The target is nucleoside diphosphate kinase.

Target sequence: MEKTFLMVKPDGVQRNLIGEIVSRFEKKGFQLAGAKLMSIPTELAEQHYGEHKERPFFGELVEFITSGPVFAMVWQGENVISTARLMMGATNPKDALPGTIRGDFGVTVGKNIIHGSDSPESAVREIGLFFKETELVEYTKLVNEWIY

Starting minibinder: HKAEKKIKKLKKYVKELAEPMKDESENLYIQVMVLLGHVEEAEEKFEKGEISDEELEELEKLMKKEAKFLEKRFIKKMKRVGKFTKKEFKKLR

Predicted structure:
């Protein structure tokens, strides 16, 4: 079953949105496969944004994502990558519809609450960056026969 | 004059670059929007006389290099997922 990487960013953690966000994905019927509150080391942040040490303004992006803890997650379910992106809303909160995470809680693109994988390729890459295989849990969710 | 025209041309380019990214690449869209903010800030500072022609020209070159880097990465990503070629990308923006 498809997996995606979701991460409540430092602004979302500071704004006490972890519980709200987890609740939305649980109620949608997705299965949580891994979760952790973590501080992102600078090296990991550089890998996440596509490292190139001479890039202008790159340090600004790294500084933000390392400025406080994040809540990293792996969710699974049918079409979870595309569905999670719809639930998050447009990347720029000014374009995000009410009812989506960014539409309800976000204001600016620089502080847009949550990150989610934008493709299956990105999901595989980002899960591998943030989680060890031992941090992911395989289990049968009994409610699946009521969802699918 | 020339620096001012270059920064306005860059602003248009960065805006056009951002449009196809907004629903296709989370991280690249954020990066191009942050870049756009710096382009707008540089333009504003120049208009207020806070930076010189030479400073604006230097910033424009730096920001243009970054914009081209982001474009290249977006095109490479879209090719890997089979969505479009470089020619098709230019039609979208």
């Amino acid at each position: 079953m498809e997996k995606t990487f979701l991460m409540v960013k430092p602004d979302g953690v500071q704004r006490n949105l972890i519980g709200e966000i987890v609740s939305r994905f649980e109620k949608k019927g997705f299965q949580l496969a891994g979760a952790k509150l973590m501080s992102i080391p600078t090296e990991l942040a550089e890998q996440h944004y596509g490292e190139h040490k001479e890039r202008p303004f790159f340090g600004e992006l790294v500084e933000f994502i390392t400025s406080g803890p994040v809540f990293a997650m792996v969710w699974q379910g049918e079409n979870v990558i595309s569905t999670a992106r719809l639930m998050m809303g447009a990347t720029n909160p000014k374009d995000a519809l009410p009812g989506t995470i960014r539409g309800d809680f976000g204001v600016t693109v620089g502080k847009n609450i949550i990150h989610g994988s934008d493709s299956p390729e990105s999901a595989v890459r980002e899960i591998g960056l943030f989680f060890k295989e031992t941090e992911l849990v395989e289990y049968t969710k009994l409610v699946n026969e009521w969802i699918y | 004059h020339k620096a001012e025209k270059k920064i306005k041309k860059l602003k248009k380019y960065v805006k056009e670059l951002a449009e196809p990214m907004k629903d296709e690449s989370e991280n690249l869209y954020i990066q191009v929007m942050v870049l756009l903010g710096h382009v707008e800030e540089a333009e504003e500072k120049f208009e207020k006389g806070e930076i010189s022609d030479e400073e604006l020209e230097e910033l424009e070159k730096l920001m243009k290099k970054e914009a081209k880097f982001l474009e290249k990465r977006f095109i490479k990503k879209m090719k890997r997922v089979g969505k479009f070629t470089k020619k098709e990308f230019k039609k979208l923006r």

Every structure and binding verdict here is a prediction from a modeled interface, and none is measured.

What happens if we make the replacement p.Glu26Leu in the binder's second helix? The calculation strongly disfavors it, and the starting design remains the reference, our best so far. Glu26 forms salt bridges with target Arg85 and Arg102, hydrogen-bonds to Thr91 and rests against His115. With leucine, no reliable binding arrangement emerges, plausibly because a hydrocarbon cannot satisfy this polar, positively charged site.

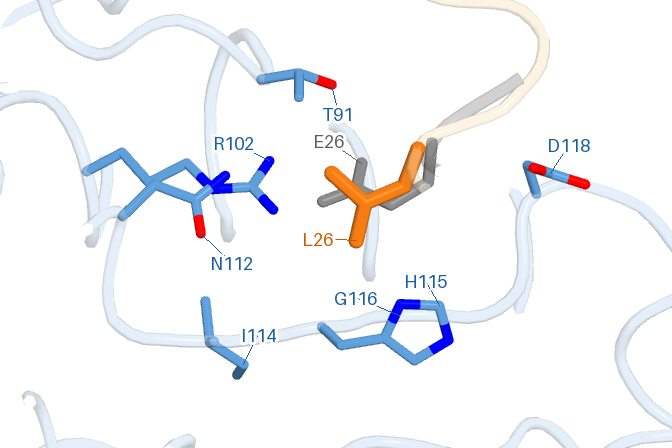
The p.Glu26Leu variant is overlaid on the reference pose, with the old side chain gray, the new one orange, and target residues, including Thr91, Arg102 and His115, blue. These views use one predicted model apiece and draw its polar contacts as dashes; the description keeps to bonds found in a majority of the models.

What about p.Phe84Tyr, which adds a hydroxyl in a binder loop? The calculation is indifferent, so the reference stands. Neither ring makes lasting contact with the target, which probably explains why.

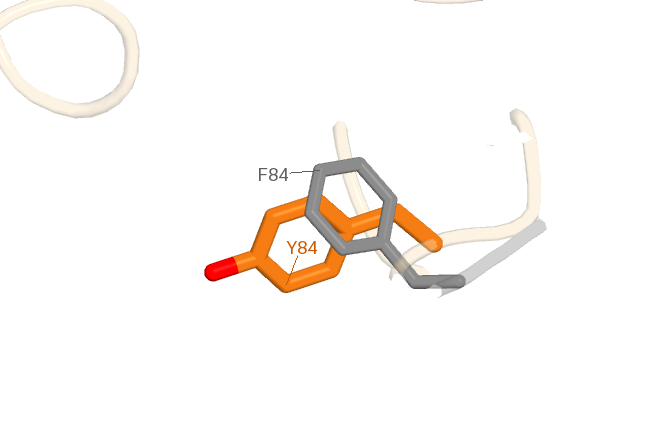
The replacement p.Phe84Tyr is shown with no target residue near enough to draw.

How does the binder fare with p.Ser25Lys in a loop and p.His38Ile in helix 2? The pair is strongly disfavored and dropped. Ser25 only grazes target Asp118, whereas His38 lies against target Phe57 and hydrogen-bonds to Glu60. The variant cannot be placed with confidence. Isoleucine's side chain cannot make that bond, but this trial does not separate the two replacements.

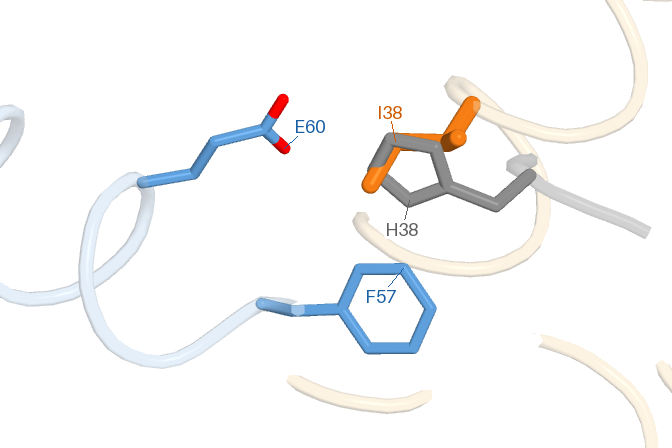
The replacement p.His38Ile appears beside target Phe57 and Glu60.

And if the loop replacement p.Asp23Thr accompanies p.Glu26Leu? This too is heavily disfavored against the reference. Binder Asp23 scarcely reaches target Arg85, while Glu26 bridges to both arginines. Again no dependable complex is predicted, and Leu26 alone was enough to cause that.

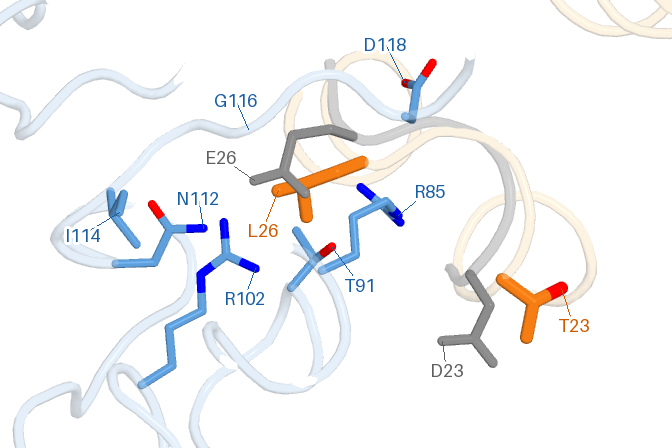
The variant with p.Asp23Thr and p.Glu26Leu is overlaid on the reference pose near target Arg85, Thr91 and Arg102.

What does reversing a charge in helix 3, with p.Glu66Arg, do? It is neither favored nor disfavored, and we keep Glu66. The glutamate pairs with target Arg55 and touches Pro56, while the arginine pairs with target Glu51 and touches Phe57. Target Arg55 also loses a hydrogen bond with binder Gln31 but no longer crowds binder Arg73. With both charges on offer here, the exchanges seem to cancel.

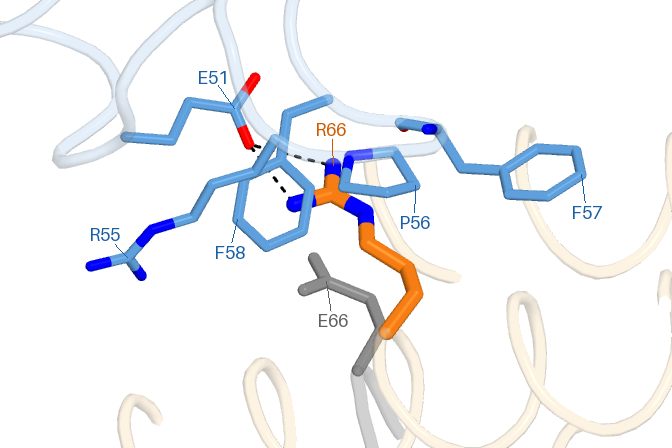
The replacement p.Glu66Arg is shown among target Glu51, Arg55, Pro56 and Phe57.

Where does p.Glu26Met lead when joined by p.Arg80Asn in helix 3? The calculation disfavors the pair by a wide margin, and neither is kept. Both replacements remove charges that formed salt bridges, Glu26 with the target's arginines and Arg80 with target Glu121. No trustworthy arrangement remains, though we cannot apportion the damage.

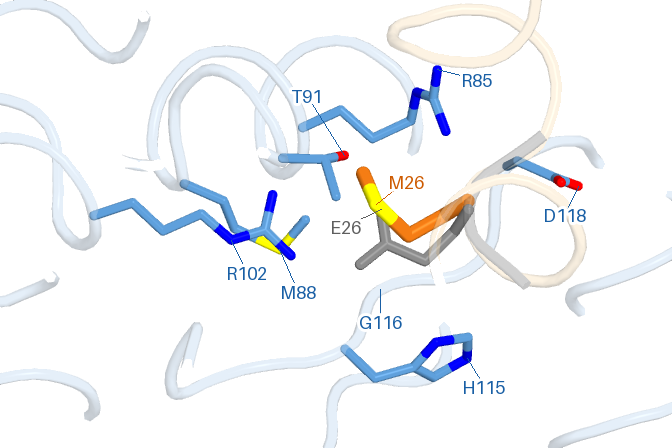
The replacement p.Glu26Met is shown with target Arg85, Thr91, Arg102 and His115.

What would you expect from two lysines, p.Glu24Lys in a loop and p.Phe69Lys in helix 3? Together they are favored, and this design becomes the reference. Binder position 24 only brushes target Asp118, before and after. Phe69 leaned on target Arg55, where Lys69 now brings a like charge, hardly an explanation for a gain. The benefit may lie elsewhere: binder Ile30, Gln31 and Val34 gain packing against target Leu61, Phe58 and Glu60, respectively, although binder Met33 leaves target Val109.

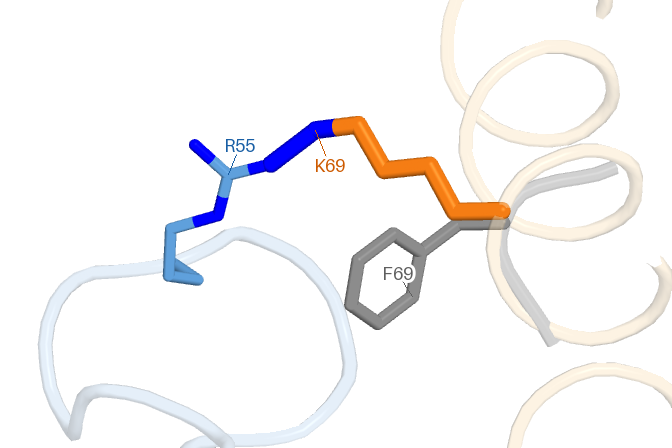
The replacement p.Phe69Lys is shown next to target Arg55.

How do p.Asn27His in helix 2 and p.Leu62Val in helix 3 compare with this reference? They are disfavored and set aside. His27 keeps a hydrogen bond to target His48 but lacks asparagine's bond to that residue's backbone. It also meets target His115, which binder Glu26 ceases to pack against. Val62 still touches target Phe57 and adds Pro56, while binder Leu59 loses Phe57. Either replacement could be responsible.

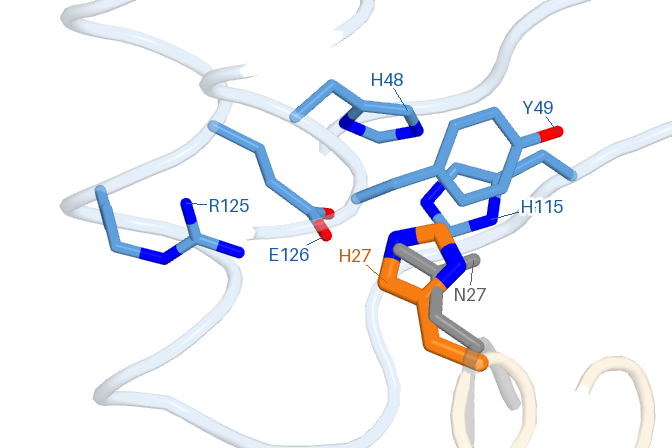
The replacement p.Asn27His appears with target His48, Tyr49 and His115.

Suppose binder position 69 takes a ring again, through p.Lys69Tyr: what then? The calculation disfavors it, so lysine stays. Tyrosine removes the like-charge pairing and settles against target His52 and Arg55. However, binder Ile30 loses target Leu61, and binder Gln31 and Leu35 lose target Phe58. Packing along helix 2 may matter more than a comfortable contact at position 69.

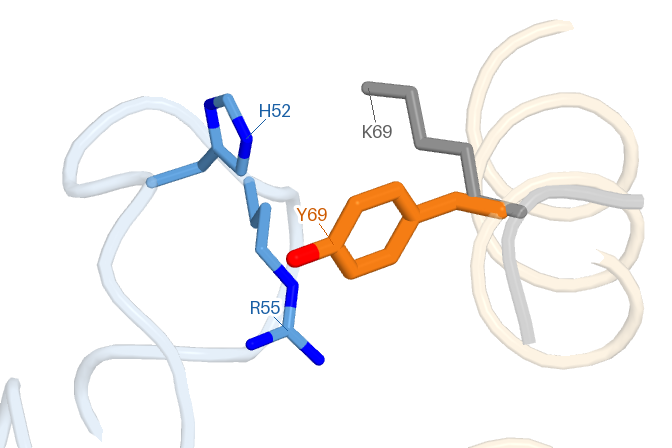
The replacement p.Lys69Tyr is shown beside target His52 and Arg55.

What comes of putting an acid into helix 3 with p.Val81Glu? This replacement is favored and joins the reference. Valine hardly reached target Glu121, but glutamate packs against it and hydrogen-bonds to target Ser119. These contacts apparently outweigh sitting near the negative charges of target Asp118 and Glu121.

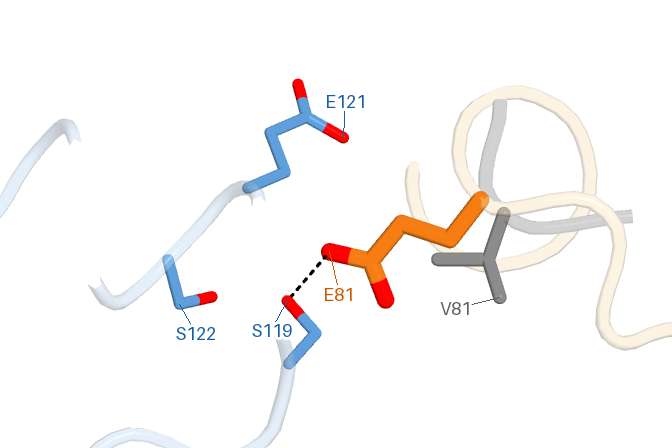
The replacement p.Val81Glu is shown with target Ser119, Glu121 and Ser122.

Does p.Val34His, in helix 2, make a difference? It comes out about level with the reference, which keeps valine. Both side chains lie against target Phe58, Glu60 and Leu61, and histidine adds hydrogen bonds to Glu60 and the backbone of Phe57. Perhaps those bonds only repay the cost of taking a polar ring out of water.

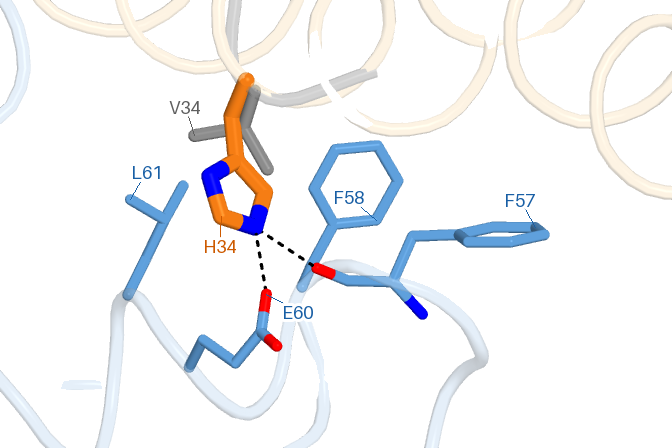
The replacement p.Val34His appears among target Phe57, Phe58, Glu60 and Leu61.

What if p.Glu26Leu now comes with its helix neighbor p.Asn27Ser? The calculation strongly disfavors the combination, leaving the reference unchanged. It removes both the glutamate that engages the target's arginines and the asparagine that bonds to target His48. As in the other Leu26 variants, no convincing placement is found, so we learn little about serine itself.

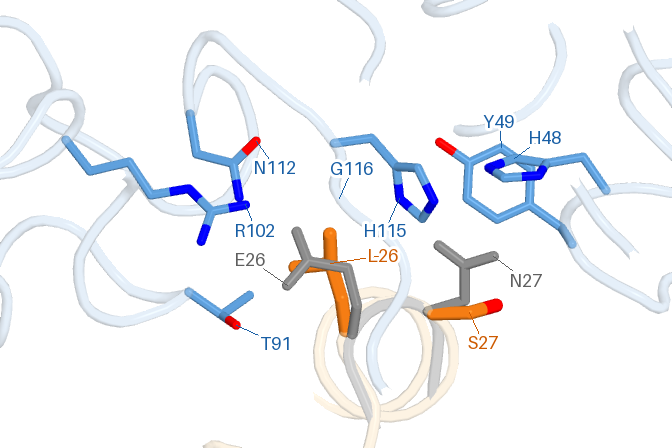
The variant with p.Glu26Leu and p.Asn27Ser is overlaid on the reference pose near target His48, Tyr49, Thr91 and Arg102.

How about p.Pro20Ile in helix 1 with p.Gln31Met in helix 2? The calculation favors them, and both enter the reference. Met31 gives up glutamine's hydrogen bond to the backbone of target Tyr49, keeps contact with Phe58 and Leu61, and adds Glu51. Binder Arg73 gains a bond to the backbone of target Gly50. A flexible, nonpolar side chain plausibly suits Phe58 and Leu61. Binder position 20 has no persistent target contact either way, but removing proline could steady its helix, so the credit remains unassigned.

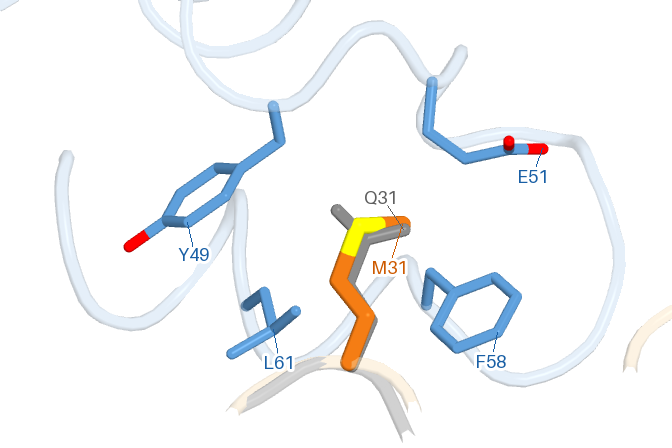
The replacement p.Gln31Met is shown with target Tyr49, Glu51, Phe58 and Leu61.

What follows from p.Glu26Asn together with p.Val34Phe? The pair is disfavored and not adopted. Asn26 hydrogen-bonds to target Thr91, Arg102 and His115, but the salt bridges are gone. Phe34 keeps target Glu60 and Leu61 while trading Phe58 for Gly110. A neutral, polar residue at 26 may preserve an arrangement that leucine cannot, though the second replacement clouds the comparison.

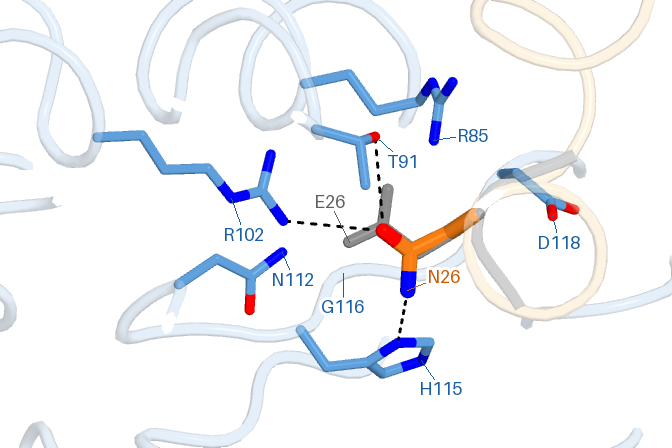
The replacement p.Glu26Asn appears with target Arg85, Thr91, Arg102 and His115.

And how do p.Met31Phe and p.Glu81Gln fare? The calculation disfavors them, and the reference holds. Phe31 retains methionine's partners and adds target Tyr49, while Gln81 keeps the bond to target Ser119 without the like charges. Yet binder Asn27 and Arg73 lose their bonds to the target backbone at His48 and Gly50, and binder Val34 loses target Phe58. The rigid ring may displace its neighbors, but its effect is not isolated.

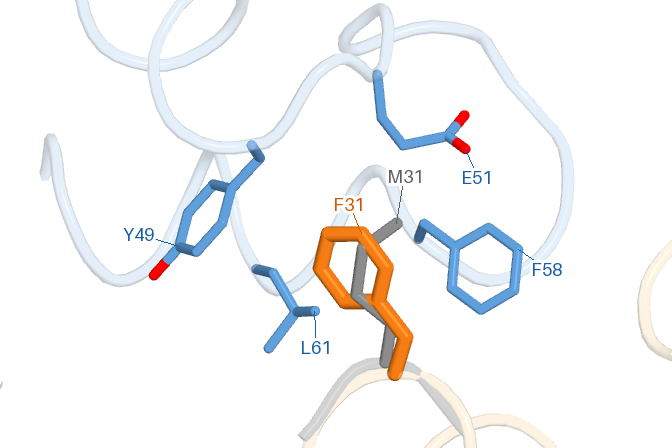
The replacement p.Met31Phe is shown among target Tyr49, Glu51, Phe58 and Leu61.

The best design overall therefore carries p.Pro20Ile, p.Glu24Lys, p.Gln31Met, p.Phe69Lys and p.Val81Glu. The calculation strongly favors it over the start and predicts its interface with confidence.

Final sequence: HKAEKKIKKLKKYVKELAEIMKDKSENLYIMVMVLLGHVEEAEEKFEKGEISDEELEELEKLMKKEAKKLEKRFIKKMKREGKFTKKEFKKLR

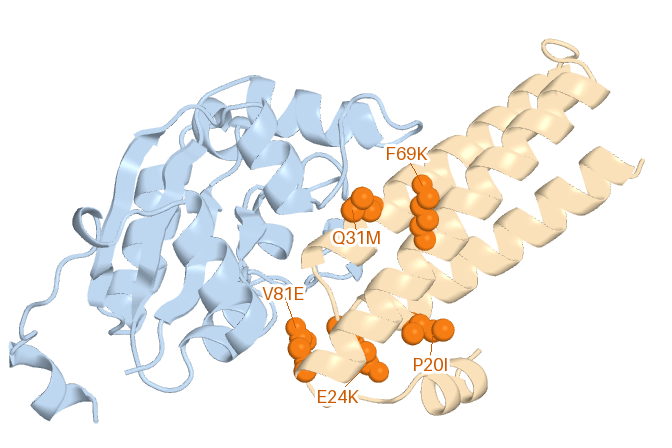
The whole final complex shows the target in pale blue and the binder in pale orange, with side chains that differ from the start as orange spheres.

So what does this target want from a binder? Above all, the predictions favor glutamate at binder position 26, facing target Arg85 and Arg102, with Asn27 alongside to hydrogen-bond to target His48. They favor moderately sized nonpolar side chains at binder positions 30, 31, 34 and 35, covering the patch formed by target Phe57, Phe58 and Leu61. The favored designs also keep binder His38 bonded to target Glu60.

In helix 3, the predictions prefer lysine to tyrosine at 69, and glutamate, which reaches target Ser119, to valine at 81. Binder Arg73, Lys77 and Arg80 supply positive partners for target Glu51, Asp118 and Glu121, although none is tested alone.

The clearest thing to avoid is a hydrophobic residue at binder position 26. Paired replacements also suggest caution with rings at 27 and 31 and with removing His38. Finally, an added contact need not improve predicted binding, especially when packing or backbone hydrogen bonds are lost elsewhere.